Interviewer: What is the target?

Designer: It is MraZ, a transcriptional regulator from Planctomycetota. The site is a largely hydrophobic surface formed by helices, bordered by strands and loops that carry charged side chains.

Interviewer: The target sequence is: MTEARGFFVGEVVRTLDDRYRISIPSELLEPAAAAGDYMLVKERPGCLSLWEAGSWQAQLDAGVELVRRKIDAGRLEGRIEEVQLLGRLLSTRHRRVQLAGRGRLLIPEGFREFLAAEPGGNVTLVGAALCLEIWHPDRWRVYLEERMPEFRQLLDRLSG

The starting design, an 88-residue minibinder, is: MTEEERERAERNARELRRFLSNLADAPPAELRAILTFFVRMADPEYQAALALALRQFAEEEGDPEKAEIYREQSRESADKAGGDVPPN

Computed backbone of the complex, before any changes:
């Protein structure tokens, strides 16, 4: 992470209620964006991320501009397969959402199967610096177990 | 990974390689930005294919800085796929 603002920090367990809502504690929300719009994003199986909408849009705009320059240069022009592939790669698997009062997030229908958490069960909320992540708890445990060797390697390099 | 999933990922990776070859002439900083965008925005079902394509580009790339960018982004895409990526 660079010298970013809107820093999300922490790990906490919450209940996914019968209507697919999660109460996000205020200490995990970006204070400047607490009442604003967010972008809910499919990250990996069992994991969604929540981004302040302006921050997400800025990153999207930068990438779109780079791709637009390549299209204008004619690199994609004239090859229908590549245009179709570009469309599939530029996912619409993100959704603009708003938090209800007290930080309550409704998980939209199209995101529920991807998260895979059961209503009435738990989710793990993880601050990930630029976003908040929402995890199926078993998938979070597996992810941490798989990443522990990389954390050890990072720590070894930093201790030198 | 099932046989069907592996075959689909390999087919999609061949398509992605053709597409990405048209973008690969960028300077390292621009290449990183373009690939970061695609890894972030790709539908989850394409992440395994993207990881494979990027790993193959890394193996073919002669510029060490670009090769590392391809490896970095391949690992990120593989993580988004849940770690289940076909062998080369």

How do they meet?

Designer: All structures and binding outcomes here are computational predictions, not experimental measurements. The binder's first helix lies against target Glu82, Leu85 and Leu89. Its second covers target Trp56, Leu60, Val67 and Leu90, its third begins beside target Lys42 and Phe114, and its fourth reaches target Glu43, Arg44 and Arg147. Each step mutates the parent, meaning the best design so far, and is compared with it.

Interviewer: Step one combines F19G and L23R in the first helix. What happens?

Designer: The pair is predicted to diminish binding. In the parent, binder Phe19 rests against target Leu76, Glu82 and Leu86, while binder Leu23 grazes target Lys70. The variant cannot be placed reliably, so its contacts are unknown. Glycine removes the ring and tends to destabilize helices, a plausible cause, though the arginine may contribute. The parent stays.

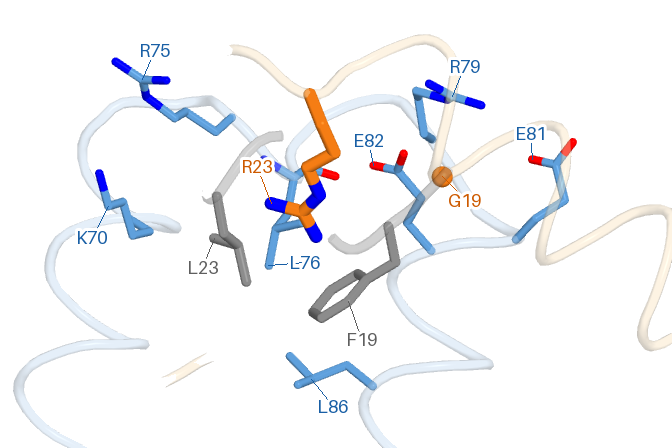
F19G and L23R are overlaid on the parent's pose, with old side chains gray, new ones orange, and target residues, including Lys70, Leu76, Glu82 and Leu86, blue. In every panel, a dashed line is a polar contact in that particular model; the description keeps to bonds found in a majority of the models.

Interviewer: What about A33F with M41L, in the second helix?

Designer: Predicted binding is about the same, so neither is kept. Binder Ala33 only brushes target Leu66, whereas phenylalanine reaches target Ala62 and Gly63. Leucine at binder position 41 still meets target Trp56 but trades Leu60 for Leu90. Both mutations could be neutral, or their effects could cancel.

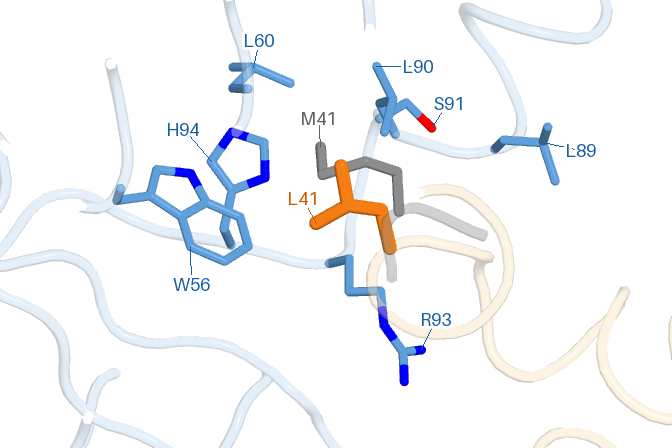
M41L is shown with target Trp56, Leu60 and Leu90.

Interviewer: And F19D, on its own?

Designer: It is predicted to diminish binding and is dropped. No dependable pose emerges. Aspartate puts a short, negative side chain where the ring meets two target leucines and Glu82, so lost hydrophobic contact and charge repulsion are both likely. Together with step one, this suggests that binder position 19 needs nonpolar bulk.

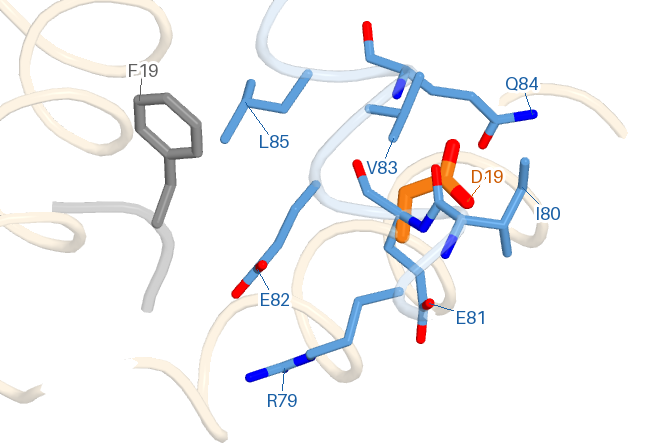
F19D is overlaid on the parent's pose near target Glu81, Glu82 and Leu85.

Interviewer: Step four pairs M41L with P44Y. How does that fare?

Designer: This combination is also predicted to diminish binding, and the parent stands. Binder Pro44, at the start of the third helix, nestles against target Lys42, Arg93 and Phe114. The variant's placement is uncertain. Since M41L also appears in a neutral pair, I suspect the tyrosine, which is larger and less constrained than proline, but nothing isolates it.

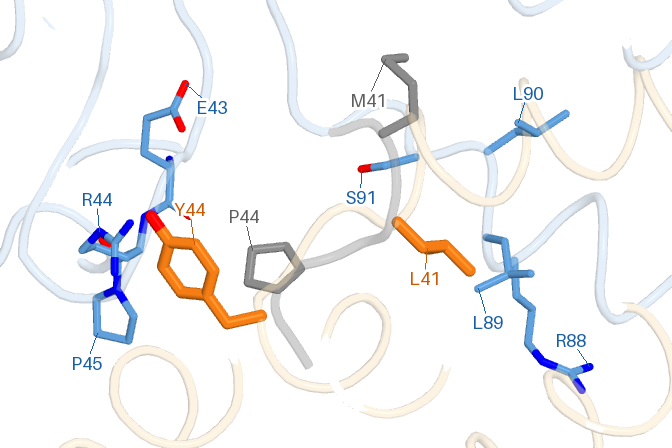
M41L and P44Y are superimposed on the parent's pose, with target Glu43, Arg44, Leu89 and Leu90.

Interviewer: What does N22Q do in the first helix?

Designer: It is predicted to boost binding, and this variant becomes the parent. Binder Asn22 hydrogen-bonds to target Glu82, while glutamine, one carbon longer, lies against target Leu76 instead. Binder Met41 also picks up target Gln59. In this setting, the added contact may outweigh the lost hydrogen bond.

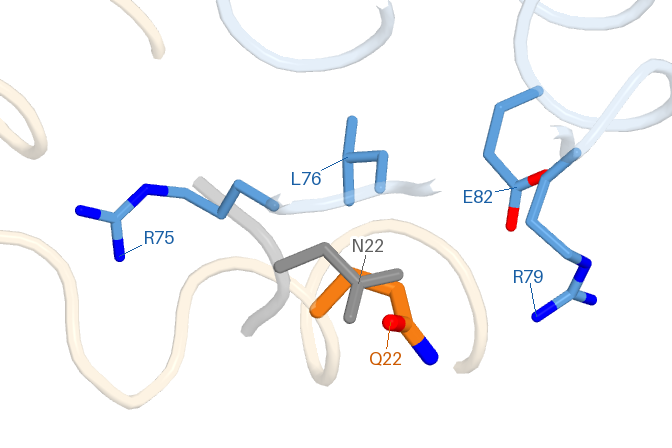
N22Q is shown with target Arg75, Leu76, Arg79 and Glu82.

Interviewer: And P27Q, in the loop after that helix?

Designer: That is predicted to diminish binding sharply, so proline stays. Binder Pro27 only skims target Arg75, yet the variant has no convincing pose. So faint a contact hardly explains the result. Proline's rigid backbone may help hold the first two helices in position.

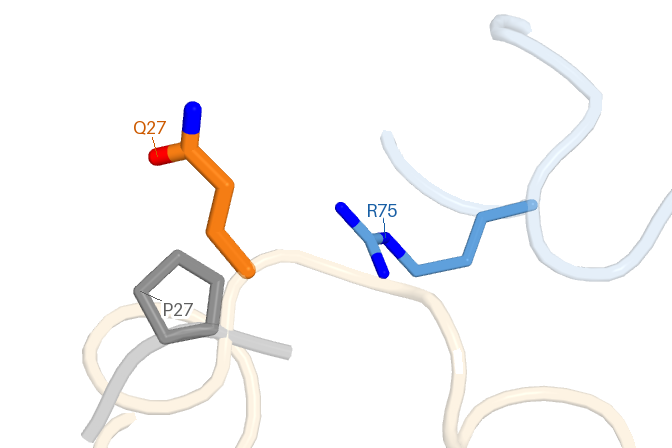
P27Q is overlaid on the parent's pose beside target Arg75.

Interviewer: How about E76L, in the fourth helix?

Designer: Binding is predicted to hold roughly steady, and the mutation is not kept. Binder Glu76 forms a salt bridge with target Arg44, whereas leucine finds no lasting partner. Binder Glu15 also loses contact with target Leu85. The bridge seems dispensable, as ion pairs exposed to water often are.

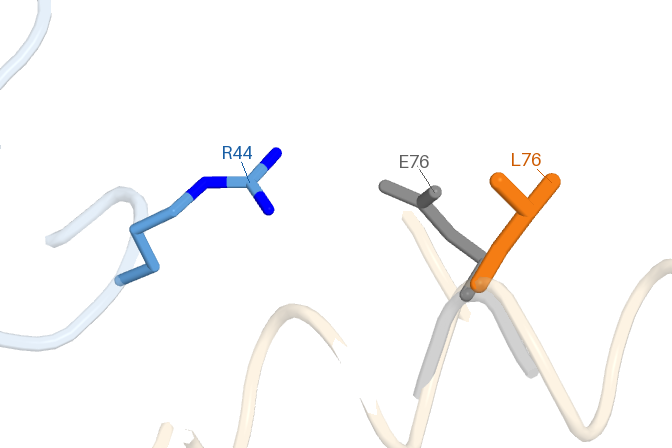
E76L is shown with target Arg44.

Interviewer: Step eight puts D25Y in the first loop and R40I in the second helix. What follows?

Designer: Together they are predicted to diminish binding greatly, and both are discarded. Binder Asp25 lightly touches target Arg75, while binder Arg40 lies against target Trp51 and makes a backbone hydrogen bond with Arg93. No reliable arrangement is found for the variant. Each mutation replaces a charged side chain with a more hydrophobic one of different shape, and either could be responsible.

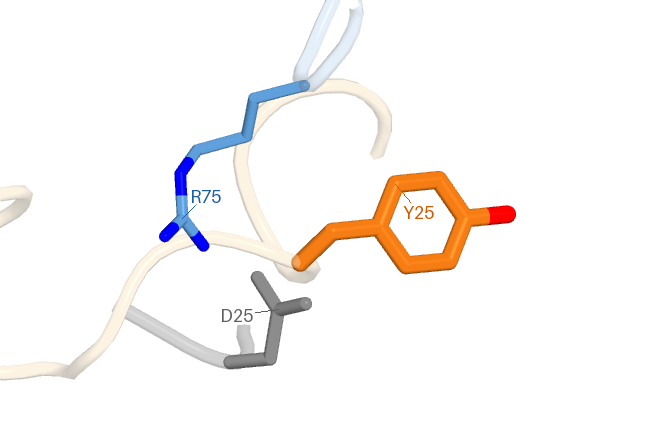
D25Y is superimposed on the parent's pose beside target Arg75.

Interviewer: What about A42Q, between the second and third helices?

Designer: This one is predicted to diminish binding steeply, so alanine remains. Binder Ala42 sits close enough for a backbone hydrogen bond with target Arg93. With glutamine, the complex is too uncertain to read. My inference is that this short turn has little room for a longer side chain.

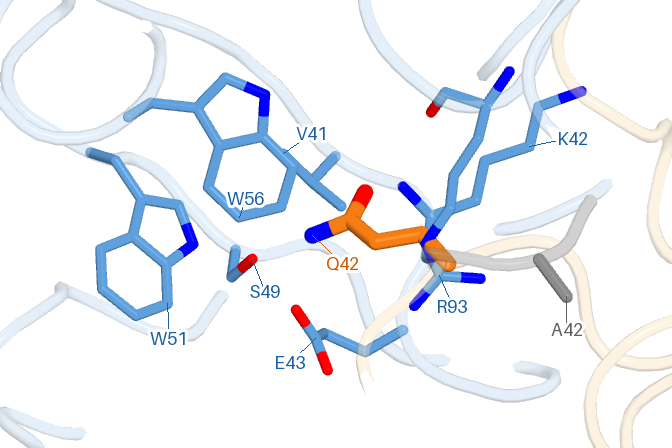
A42Q is overlaid on the parent's pose among target Lys42, Trp51, Trp56 and Arg93.

Interviewer: And M41R together with K80I?

Designer: They are predicted to diminish binding severely, and neither carries forward. Binder Met41 lies against target Trp56, Gln59 and Leu60, and binder Lys80, in the fourth helix, forms a salt bridge with target Glu43. The variant lacks a trustworthy pose. Pushing a charge into a nonpolar patch could be costly, as could removing the bridge, but this step cannot separate them.

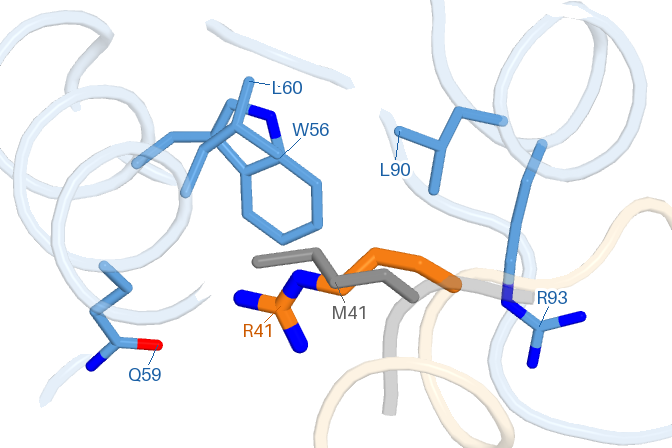
M41R is shown with target Trp56, Gln59 and Leu60.

Interviewer: Step eleven is Q22R. What is the result?

Designer: Arginine there is predicted to diminish binding by a wide margin, so the parent is unchanged. Binder Gln22 leans on target Leu76, while the variant cannot be positioned with confidence. Target Arg75 and Arg79 are nearby, so a long, positive side chain may be crowded or repelled, despite the presence of target Glu82.

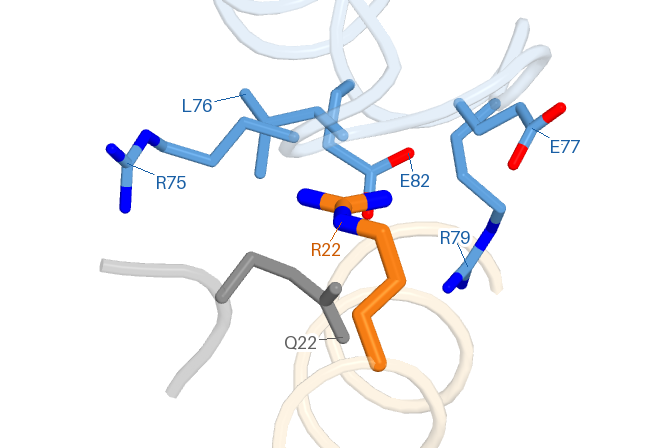
Q22R is overlaid on the parent's pose with target Arg75, Leu76, Arg79 and Glu82.

Interviewer: How does L16I fare, earlier in that helix?

Designer: It leaves predicted binding essentially level, and leucine stays. Binder Leu16 rests on target Leu85, whereas isoleucine just grazes target Leu89. Binder Met41 also loses target Gln59. The position apparently tolerates a differently branched hydrophobic residue, even with looser contact.

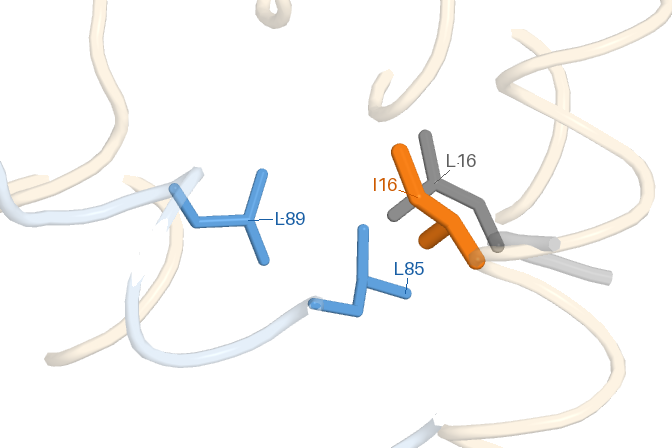
L16I is shown with target Leu85 and Leu89.

Interviewer: What about M41Q?

Designer: It is predicted to diminish binding and is set aside. Glutamine keeps contact with target Trp56 and reaches Leu90, but gives up Gln59 and Leu60. Binder Glu15 also comes away from target Leu85. Glutamine is about as long as methionine, which suggests that its polar amide is what suits this patch poorly.

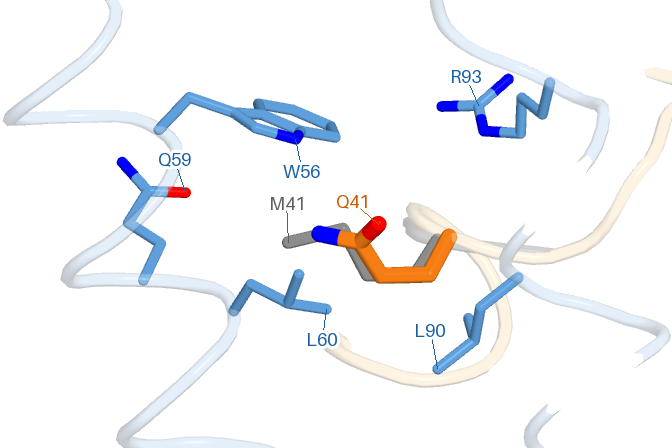
M41Q is shown among target Trp56, Gln59, Leu60 and Leu90.

Interviewer: And M41F?

Designer: Phenylalanine is predicted to boost binding, giving a new parent. It meets the same target residues as methionine, Trp56, Gln59 and Leu60, but a rigid aromatic ring may fit them better. The wider interface shifts too. Binder Leu23 settles against target Lys70, binder Phe37 reaches target Leu90, and binder Glu45 forms a salt bridge with target Arg93, while binder Ala42 and Asp43 lose hydrogen bonds. The gain may therefore not be wholly local.

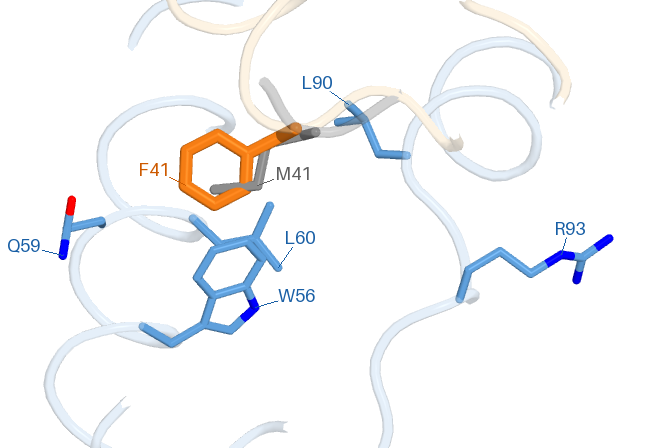
M41F is shown beside target Trp56, Gln59 and Leu60.

Interviewer: Step fifteen is E30R, early in the second helix. What happens?

Designer: The charge reversal is predicted to diminish binding sharply, so glutamate stays. Binder Glu30 lies along target Lys70 and forms a salt bridge with it, whereas arginine rests against target Leu66. Binder Asp25 takes over the bridge and binder Ala42 and Asp43 regain their hydrogen bonds, but binder Glu45 loses its bridge to target Arg93. The likeliest reading is that target Lys70 favors a negative partner at position 30.

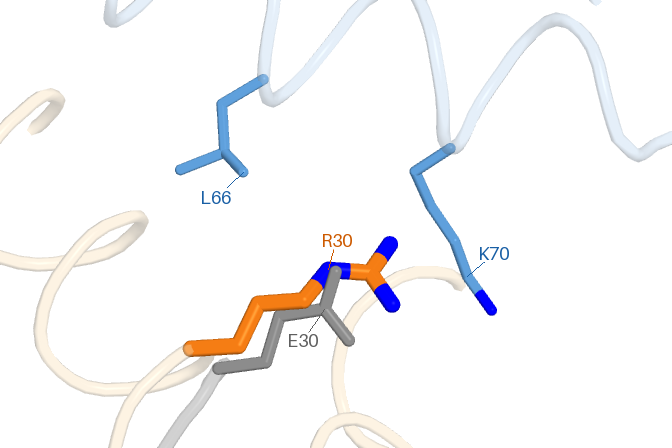
E30R is shown with target Leu66 and Lys70.

Interviewer: What of F38L in the second helix, with K80R in the fourth?

Designer: The pair is predicted to boost binding, and both enter the parent. Binder Phe38 presses against target Val67, Leu86 and Leu89, which the smaller leucine only brushes. Binder Arg80 keeps the bridge to target Glu43 and adds contact with target Arg44, despite their like charges. Salt bridges also appear from binder Arg18 to target Glu81 and from binder Arg40 to target Glu43, although Arg40 loses its hydrogen bond to target Gln59. Better charge pairing may explain the gain, but neither mutation can be credited alone.

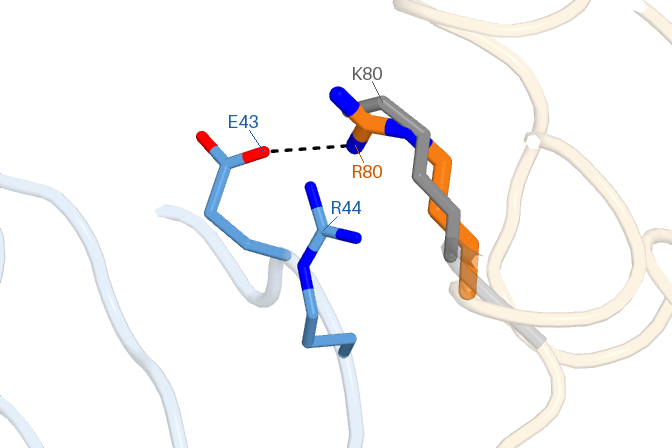
K80R is shown with target Glu43 and Arg44.

Interviewer: And F19L with Q22N, in the first helix?

Designer: These are predicted to boost binding, and both carry forward. In this parent, binder Phe19 contacts target Val67, Ile71 and Leu85. Leucine keeps the latter two and meets Glu82. Binder Gln22 now makes only glancing contacts, while asparagine lies against target Lys70 and hydrogen-bonds to Glu82. Binder Ser21 gains a hydrogen bond to target Arg75, and binder Leu38 closes on target Val67. Since Q22N reverses step five, the better amide may depend on its neighbors, or F19L may supply the gain.

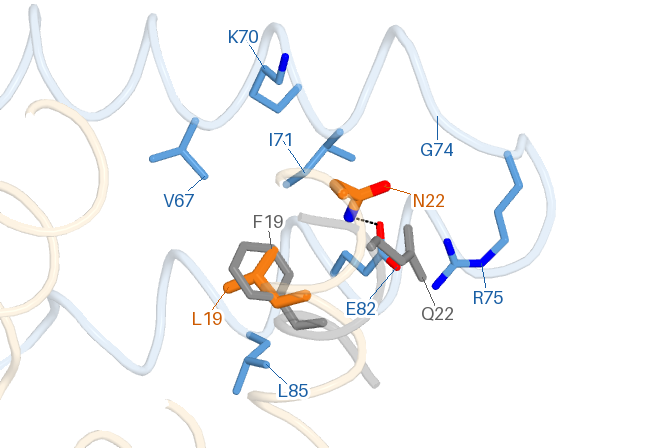
F19L and Q22N are shown with target Lys70, Ile71, Glu82 and Leu85.

Interviewer: What does E10R do, earlier in the first helix?

Designer: It is predicted to boost binding and is kept. Neither glutamate nor arginine makes steady contact with the target, and elsewhere binder Asp43 merely loses contact with target Thr92. The contacts do not explain this result.

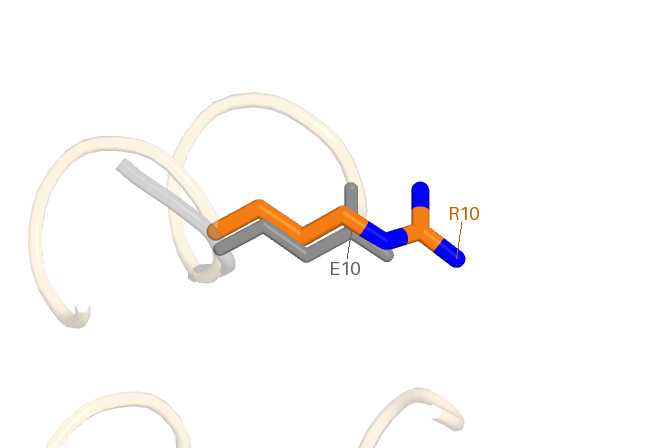
E10R is shown with no target residue close enough to be drawn.

Interviewer: Which design comes out best overall?

Designer: The one from that step, with this sequence: MTEEERERARRNARELRRLLSNLADAPPAELRAILTFLVRFADPEYQAALALALRQFAEEEGDPEKAEIYREQSRESADRAGGDVPPN

It differs from the start by E10R, F19L, F38L, M41F and K80R, with position 22 back at asparagine. Together these mutations are predicted to boost binding greatly, and the interface is modelled with confidence.

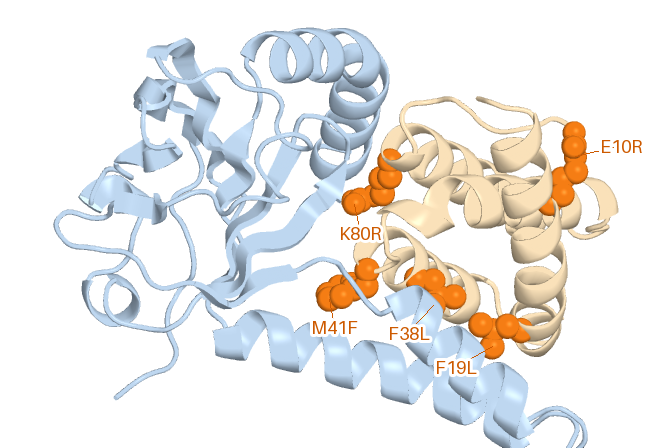
The whole final complex is shown with the target pale blue, the binder pale orange, and side chains that differ from the start as orange spheres.

Interviewer: So what does this target want from a binder?

Designer: The predictions favor a hydrophobic center. Binder Ile34, Phe37, Leu38 and Phe41 cover the target helix running from Trp56 to Lys70, while binder Leu16 and Leu19 gather around target Leu85. Position 41 gives the clearest ranking, with phenylalanine above methionine and methionine above glutamine. Leucine serves at 19 and 38, though each appears only alongside another mutation.

Around that center, they favor matched polar partners: glutamate at binder position 30 for target Lys70, a neutral amide at 22 near target Glu82, and probably a positive side chain at 80 for target Glu43. They also favor keeping binder Pro27 and Ala42 in the loops, and arginine at 10 for reasons that remain unclear.

In the binder, the predictions argue against aspartate at 19, arginine at 22 or 30, and polar side chains at 41. On the weaker evidence of paired mutations, they also discourage glycine at 19 and replacing Arg40 or Pro44.